A nanobody against an Amycolatopsis carrier domain

The surface this nanobody covered was a largely helical face of a carrier domain-containing protein from Amycolatopsis. A patch of leucine, valine and phenylalanine side chains lay among several serines, with aspartates and glutamates around its rim. Every structure and change in binding described here was computed by a model scoring predicted interfaces, and none was measured.

The target sequence was: MTVYERVEAMLTKAFGVEPEAISREATFDEMDLDSLAQVEFSEVLSEAFGFDLDSEEFVKLENLGELIDMLERQEARA

The starting nanobody was: QVQLVETGGGLVQPGGSLRLSCTASGFDFSKHFMTWYRQAPGKQRELVAVIEAGDGTRNYTDSVRGRFTISRDNTKNMVYLQMNSLKPEDTAVYYCNVLGSSSWGQGTQVTVSS

Here is the predicted structure of the unmutated complex.
């Protein structure tokens, strides 16, 4: 599965995000992910990918596409 | 390397108050979400509160909303948890952290007992 497909599955299955709300352009607010959900999501991501997220990069993210790009970069280095 | 030191715990009666402090280092503090977690004996660690980067938005789990307040001092690299109206169910070791980090401090014990 691509990084996008893995993350989409997490959002739908673990966080209840409607598939129609998921796109590279979607913001966390548009997916109804408040700050508590974002912290929980970061923990699920770290466990699934096997590395700590770069917290400084994470807080700068504007949308899901930027998150996907960050994860792809870190996974490629692993 | 992320380092976190929690202080301010203690023994308090139900209805009492405590203020926890966390000193953070090893990252650019003001640019990160800071969190408080707690872990009661025999339970998994649970998220309690989050404060967004800068002087950002605060959010809380329902069990503490209205009783606990998270705050930060970006000039001192500190995050705080003001805990009011404490209940025996709040008894736990409290940990702060930064979003995305798997590094944990030793925590600070809060015990609420008559």
């Amino acid at each position: 599965m691509t990084v996008y497909e893995r993350v989409e599955a997490m959002l739908t299955k673990a966080f209840g995000v409607e598939p129609e709300a998921i796109s590279r352009e979607a913001t966390f607010d548009e997916m109804d992910l408040d700050s508590l959900a974002q912290v929980e999501f970061s923990e699920v991501l770290s466990e699934a990918f096997g590395f700590d997220l770069d917290s400084e990069e994470f807080v700068k993210l504007e949308n899901l596409g930027e998150l996907i790009d960050m994860l792809e970069r870190q996974e490629a280095r692993a | 390397q992320v380092q976190l030191v929690e202080t301010g715990g203690g023994l308090v009666q139900p209805g009492g108050s405590l203020r926890l402090s966390c000193t953070a280092s090893g990252f650019d503090f003001s640019k990160h979400f800071m969190t408080w977690y707690r872990q009661a004996p025999g339970k998994q660690r649970e998220l309690v509160a989050v404060i967004e980067a800068g002087d950002g938005t605060r959010n809380y789990t329902d069990s503490v909303r209205g009783r606990f307040t998270i705050s930060r001092d970006n000039t001192k690299n500190m995050v705080y948890l003001q805990m009011n109206s404490l209940k025996p169910e709040d008894t736990a070791v409290y940990y702060c952290n930064v979003l995305g980090s798997s590094s944990w401090g030793q925590g600070t014990q809060v015990t609420v007992s008559s």

Numbering runs sequentially along each chain and follows no antibody scheme. At the start, the binder's framework and CDR2 covered the helix bearing target Leu36 and Val39, with binder Tyr37 hydrogen-bonded to target Glu43. CDR1 lay along target Ser55, Glu56 and Val59, while CDR3 reached target Phe58 and the loop holding Asp52 and Leu53.

The first step, Glu52Leu + Asn59Gln in the binder's CDR2, ranked lower than the starting design. Glu52 had rested against target Ser35, while Asn59 had hydrogen-bonded to target Asp34 and lain against Leu36. The variant could not be placed on the target with confidence, so its contacts were unknown, and neither mutation could be blamed individually.

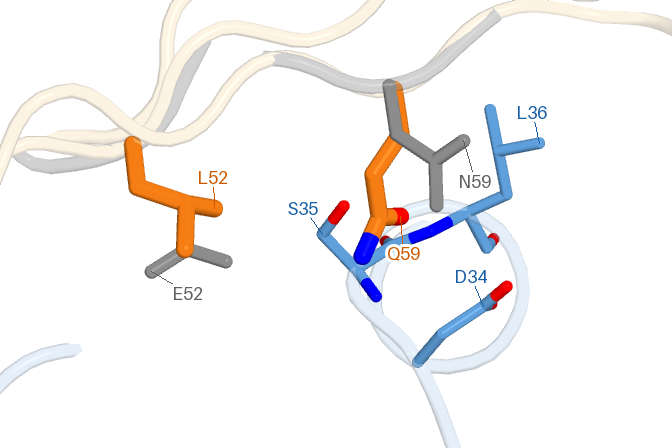
Glu52Leu + Asn59Gln overlaid on the earlier pose near target Asp34, Ser35 and Leu36, with old side chains gray, new ones orange and target residues blue. Dashes in these pictures mark polar contacts in a single prediction; the description keeps to bonds found in a majority of the models.

Step two tried Asn59Arg alone, and predicted binding was far weaker. Again no reliable pose emerged. An arginine might seem a natural partner for target Asp34, but the short amide already reached it, and a much longer side chain may not have fitted beside Leu36.

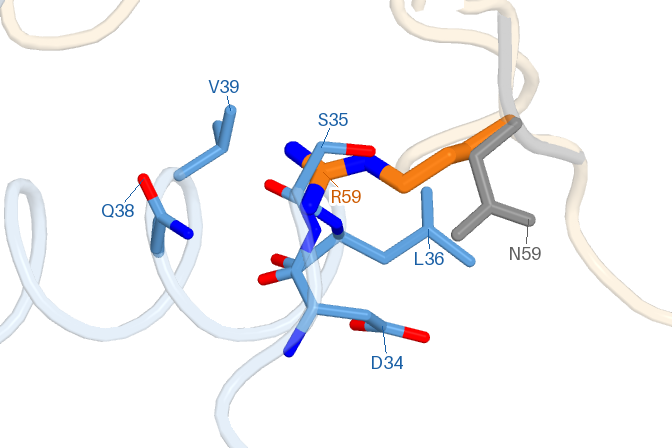
Asn59Arg overlaid on the earlier pose, with target Asp34, Ser35, Leu36, Gln38 and Val39.

Lys31Arg, in CDR1, left the score essentially unchanged in step three. The lysine had leaned on target Glu56. The arginine formed a salt bridge with it but also came close to target Lys60, so attraction and repulsion may have cancelled.

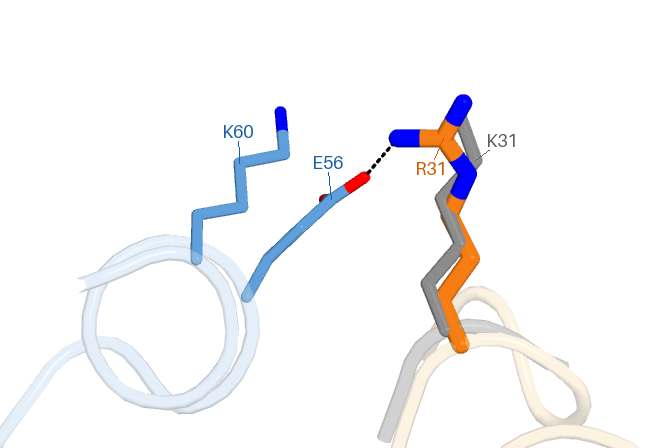
Lys31Arg with target Glu56 and Lys60.

In step four, Phe33Tyr was predicted to be harmless but no help. Either CDR1 ring sat against target Val59, and the added hydroxyl found no evident partner.

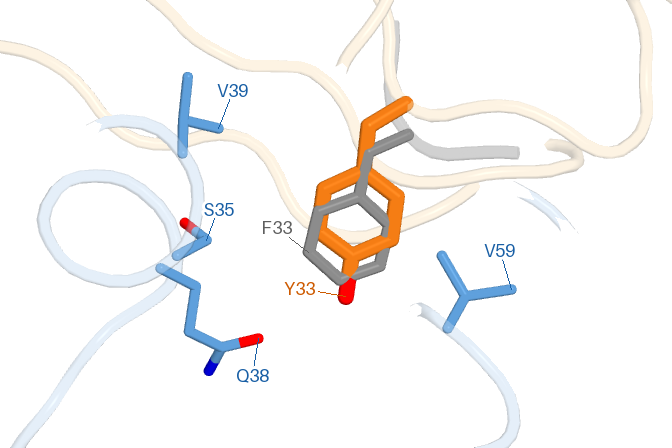
Phe33Tyr with target Ser35, Gln38, Val39 and Val59.

Step five, Thr35Ile, ranked level with the running best. This CDR1 position touched target Val39 before and after, and making it larger and fully hydrophobic apparently added nothing. The starting design remained the running best.

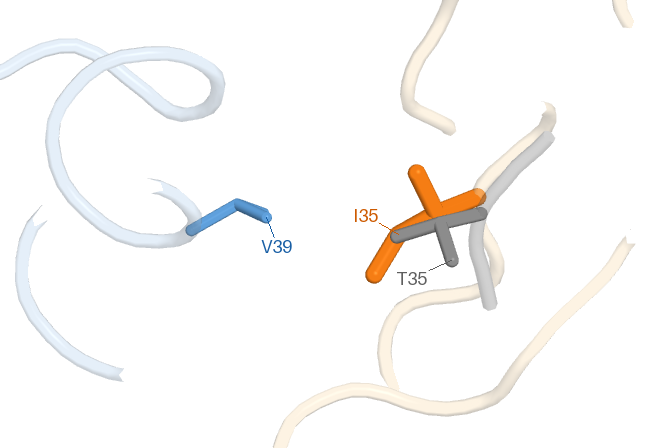
Thr35Ile beside target Val39.

Step six combined Phe33Ile + Val50Ile + Asn59Met and was far inferior by the score. It removed the ring on target Val59, enlarged the valine that nestled against target Ser35, Leu36 and Val39, and gave up the amide bonded to target Asp34. Any of these could have mattered, and the pose was too uncertain to tell them apart.

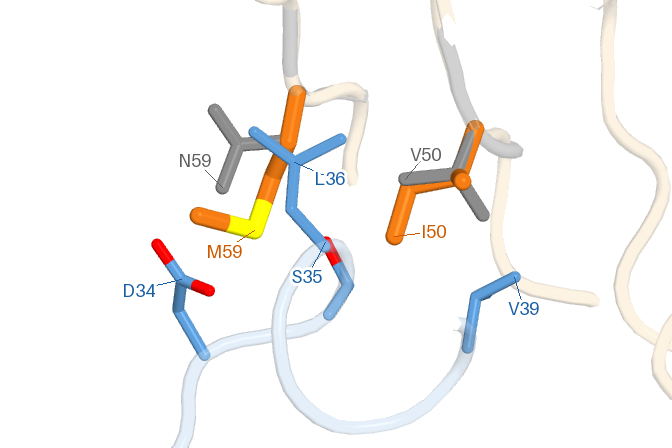
Val50Ile + Asn59Met overlaid on the earlier pose, with target Asp34, Ser35, Leu36 and Val39.

With His32Asn in step seven, predicted binding was stronger, and this design became the running best. The CDR1 histidine had lain against target Ser55 and Glu56 and hydrogen-bonded to the Glu56 backbone. Asparagine kept that bond and added one to Ser55, suggesting that a compact polar group suited the start of this short helix better than a ring did.

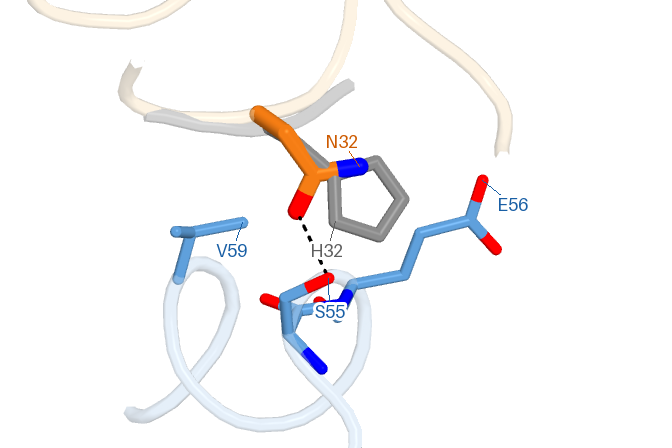
His32Asn with target Ser55, Glu56 and Val59.

Step eight made Glu52Leu on its own, which ranked far lower than the running best and gave no dependable pose. The binder's glutamate had merely rested on target Ser35, a contact that hardly explains so large a loss. Perhaps a polar side chain was needed there to keep CDR2 solvated or properly shaped.

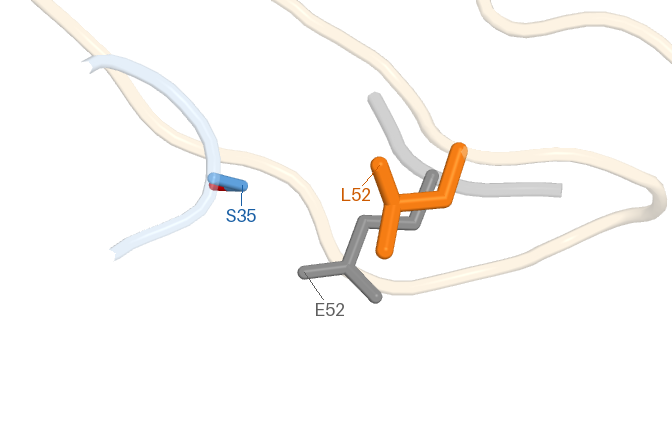
Glu52Leu beside target Ser35.

Asp28Arg + Lys31His + Leu99Ile, in step nine, was superior by the score, and all three were carried forward. In CDR1, Asp28 had put a negative charge near target Glu56, whereas arginine lay against that glutamate and formed a salt bridge. Lys31, by then only grazing target Glu56 and Val59, gave way to a histidine that hydrogen-bonded to Glu56. In CDR3, Ile99 kept the leucine's contacts with target Val39, Ser42 and Phe58 and also touched Ser55. Turning repulsion into attraction is an appealing explanation, but the step did not separate the contributions.

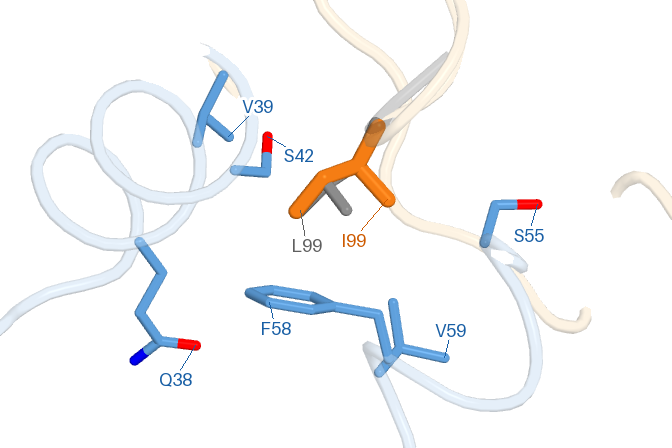
Leu99Ile among target Val39, Ser42, Ser55, Phe58 and Val59.

Step ten, His31Tyr + Glu52Leu + Gly100Met, was predicted to be very harmful, and its placement was unresolved. It replaced the histidine bonded to target Glu56 and added a side chain where the CDR3 glycine paired its backbone with that of target Leu53. Because Glu52Leu had already caused a large drop alone, the result said little about the other two mutations.

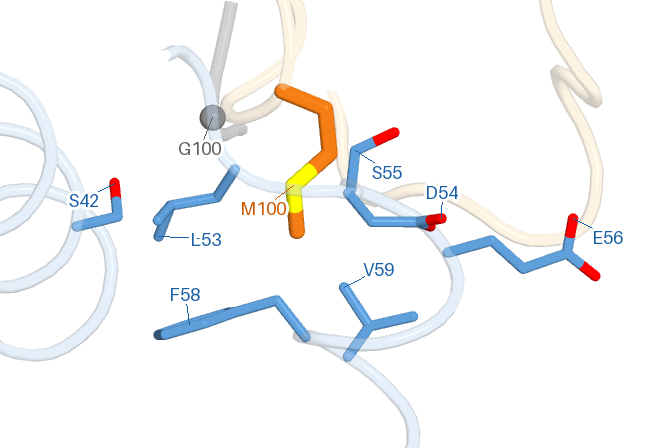
Gly100Met overlaid on the earlier pose, with target Ser42, Leu53, Ser55 and Phe58.

In step eleven, Phe33Trp ranked higher and was kept. Phenylalanine had reached only target Val59, while the indole stretched across to Ser35 and Gln38 as well. Binder Asn59 also gained a hydrogen bond to target Ser35. Since tyrosine had made no difference, the benefit probably came from a broader ring that could span both helices.

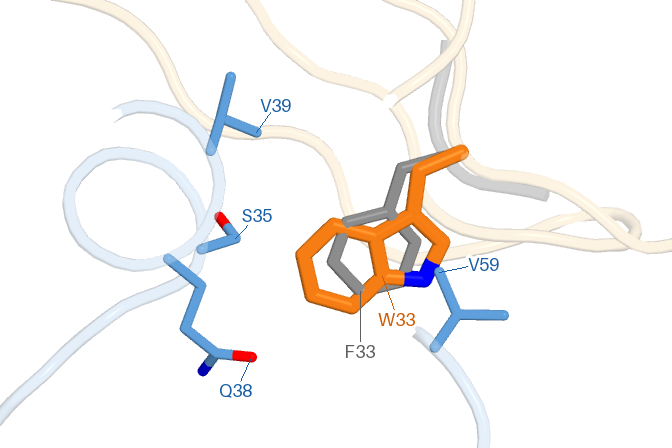
Phe33Trp with target Ser35, Gln38, Val39 and Val59.

The score barely moved with Ile99Val in step twelve. The smaller side chain still lay against target Val39 and Phe58, touching Ser55 where the isoleucine in this comparison touched Ser42. The hydrophobic core of the contact seemed to survive losing a carbon, and the running best retained Ile99.

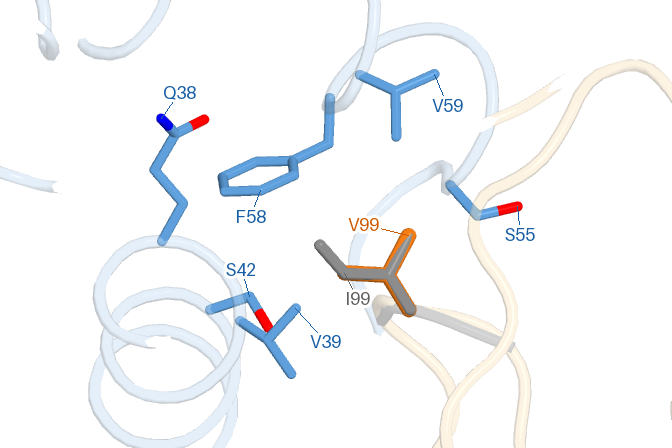
Ile99Val among target Val39, Ser42, Ser55 and Phe58.

Step thirteen, Ile99Ser, made predicted binding much weaker. Serine still touched target Val39, hydrogen-bonded to Ser42 and made a backbone bond to Ser55, but it no longer reached Phe58. Next door, binder Gly100 traded its backbone pairing with target Leu53 for a bond to Ser46. The new polar contacts apparently could not repay the loss of hydrophobic packing and of that pairing.

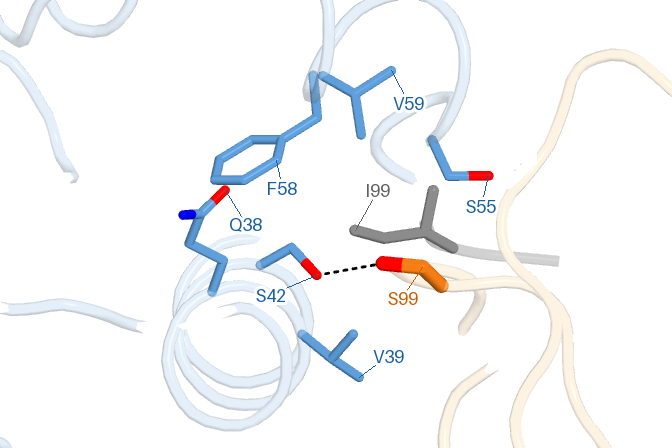
Ile99Ser among target Val39, Ser42, Ser55 and Phe58.

Val50Gln, in step fourteen, was far inferior by the score and yielded no trustworthy model of the complex. The CDR2 valine had sat against target Ser35, Leu36 and Val39. A longer, polar side chain was probably a poor match for that mostly greasy spot.

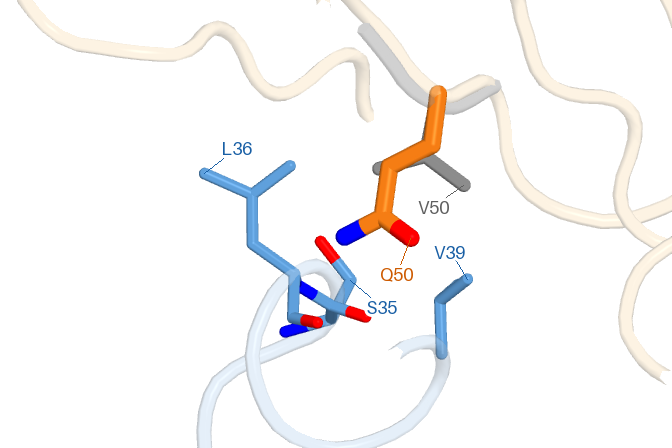
Val50Gln overlaid on the earlier pose, with target Ser35, Leu36 and Val39.

Step fifteen paired Asn32Thr + Ser102Leu, which was predicted to be helpful and became the running best. Thr32 still hydrogen-bonded to target Ser55, but its bond to the target's main chain moved from Glu56 to Ser55. In CDR3, Leu102 gave up the serine's side-chain bond to target Asp52, kept the backbone one, and settled against target Ser46 and Glu47. Binder Ile99 also picked up contacts with target Ser55 and Val59, and Gly100 a backbone bond to target Ser42. The loops seemed to seat more closely, though neither mutation could be credited alone.

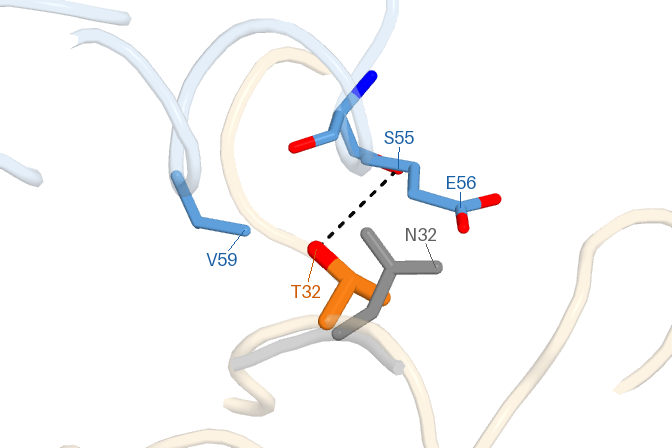
Asn32Thr with target Ser55, Glu56 and Val59.

Ser101Gly ranked lower in step sixteen and was not kept. The CDR3 serine had only brushed target Asp52, and glycine made similarly faint contact with Asp52 and Ser46. These contacts do not account for the drop, although a second consecutive glycine may have loosened the loop.

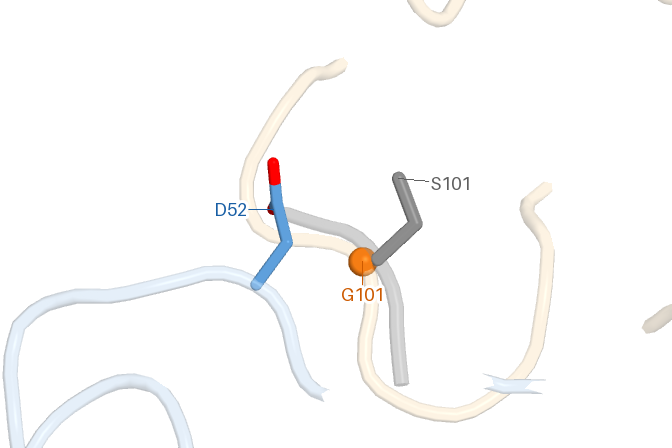
Ser101Gly beside target Asp52.

The best design overall came from step fifteen and differed from the start by Asp28Arg + Lys31His + His32Thr + Phe33Trp + Leu99Ile + Ser102Leu. It ranked far higher than the starting nanobody, and its interface was predicted with confidence.

Its sequence was: QVQLVETGGGLVQPGGSLRLSCTASGFRFSHTWMTWYRQAPGKQRELVAVIEAGDGTRNYTDSVRGRFTISRDNTKNMVYLQMNSLKPEDTAVYYCNVIGSLSWGQGTQVTVSS

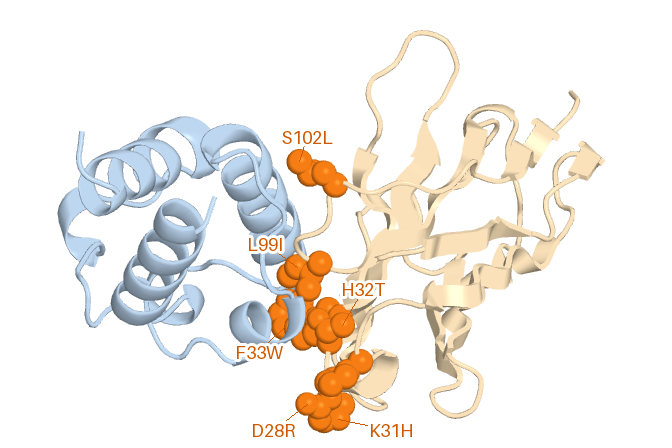
The whole final complex, with the target pale blue, the binder pale orange and side chains that differ from the start as orange spheres.

For this target, the predictions favor a hydrophobic center on the binder: valine at 50 over target Leu36 and Val39, a branched aliphatic residue at 99 against target Val39 and Phe58, and tryptophan at 33 spanning target Ser35, Gln38 and Val59. Around it, they favor a small hydrogen-bonding residue at binder position 32 for target Ser55. Arg28 and His31 facing target Glu56, and Leu102 on target Ser46 and Glu47, belong to the favored design, though each was tested only in combination.

The predictions also support keeping binder Glu52, Ser101 and Asn59, whose amide bonded to target Asp34 and Ser35. Binder Tyr37, Leu47 and Gly100 carried contacts too, but were never varied individually. The changes to avoid are the polar substitutions tried at 50 and 99, leucine at 52, arginine at 59 and glycine at 101. A new salt bridge or hydrogen bond did not by itself improve predicted binding when it came with a nearby like charge or with lost packing.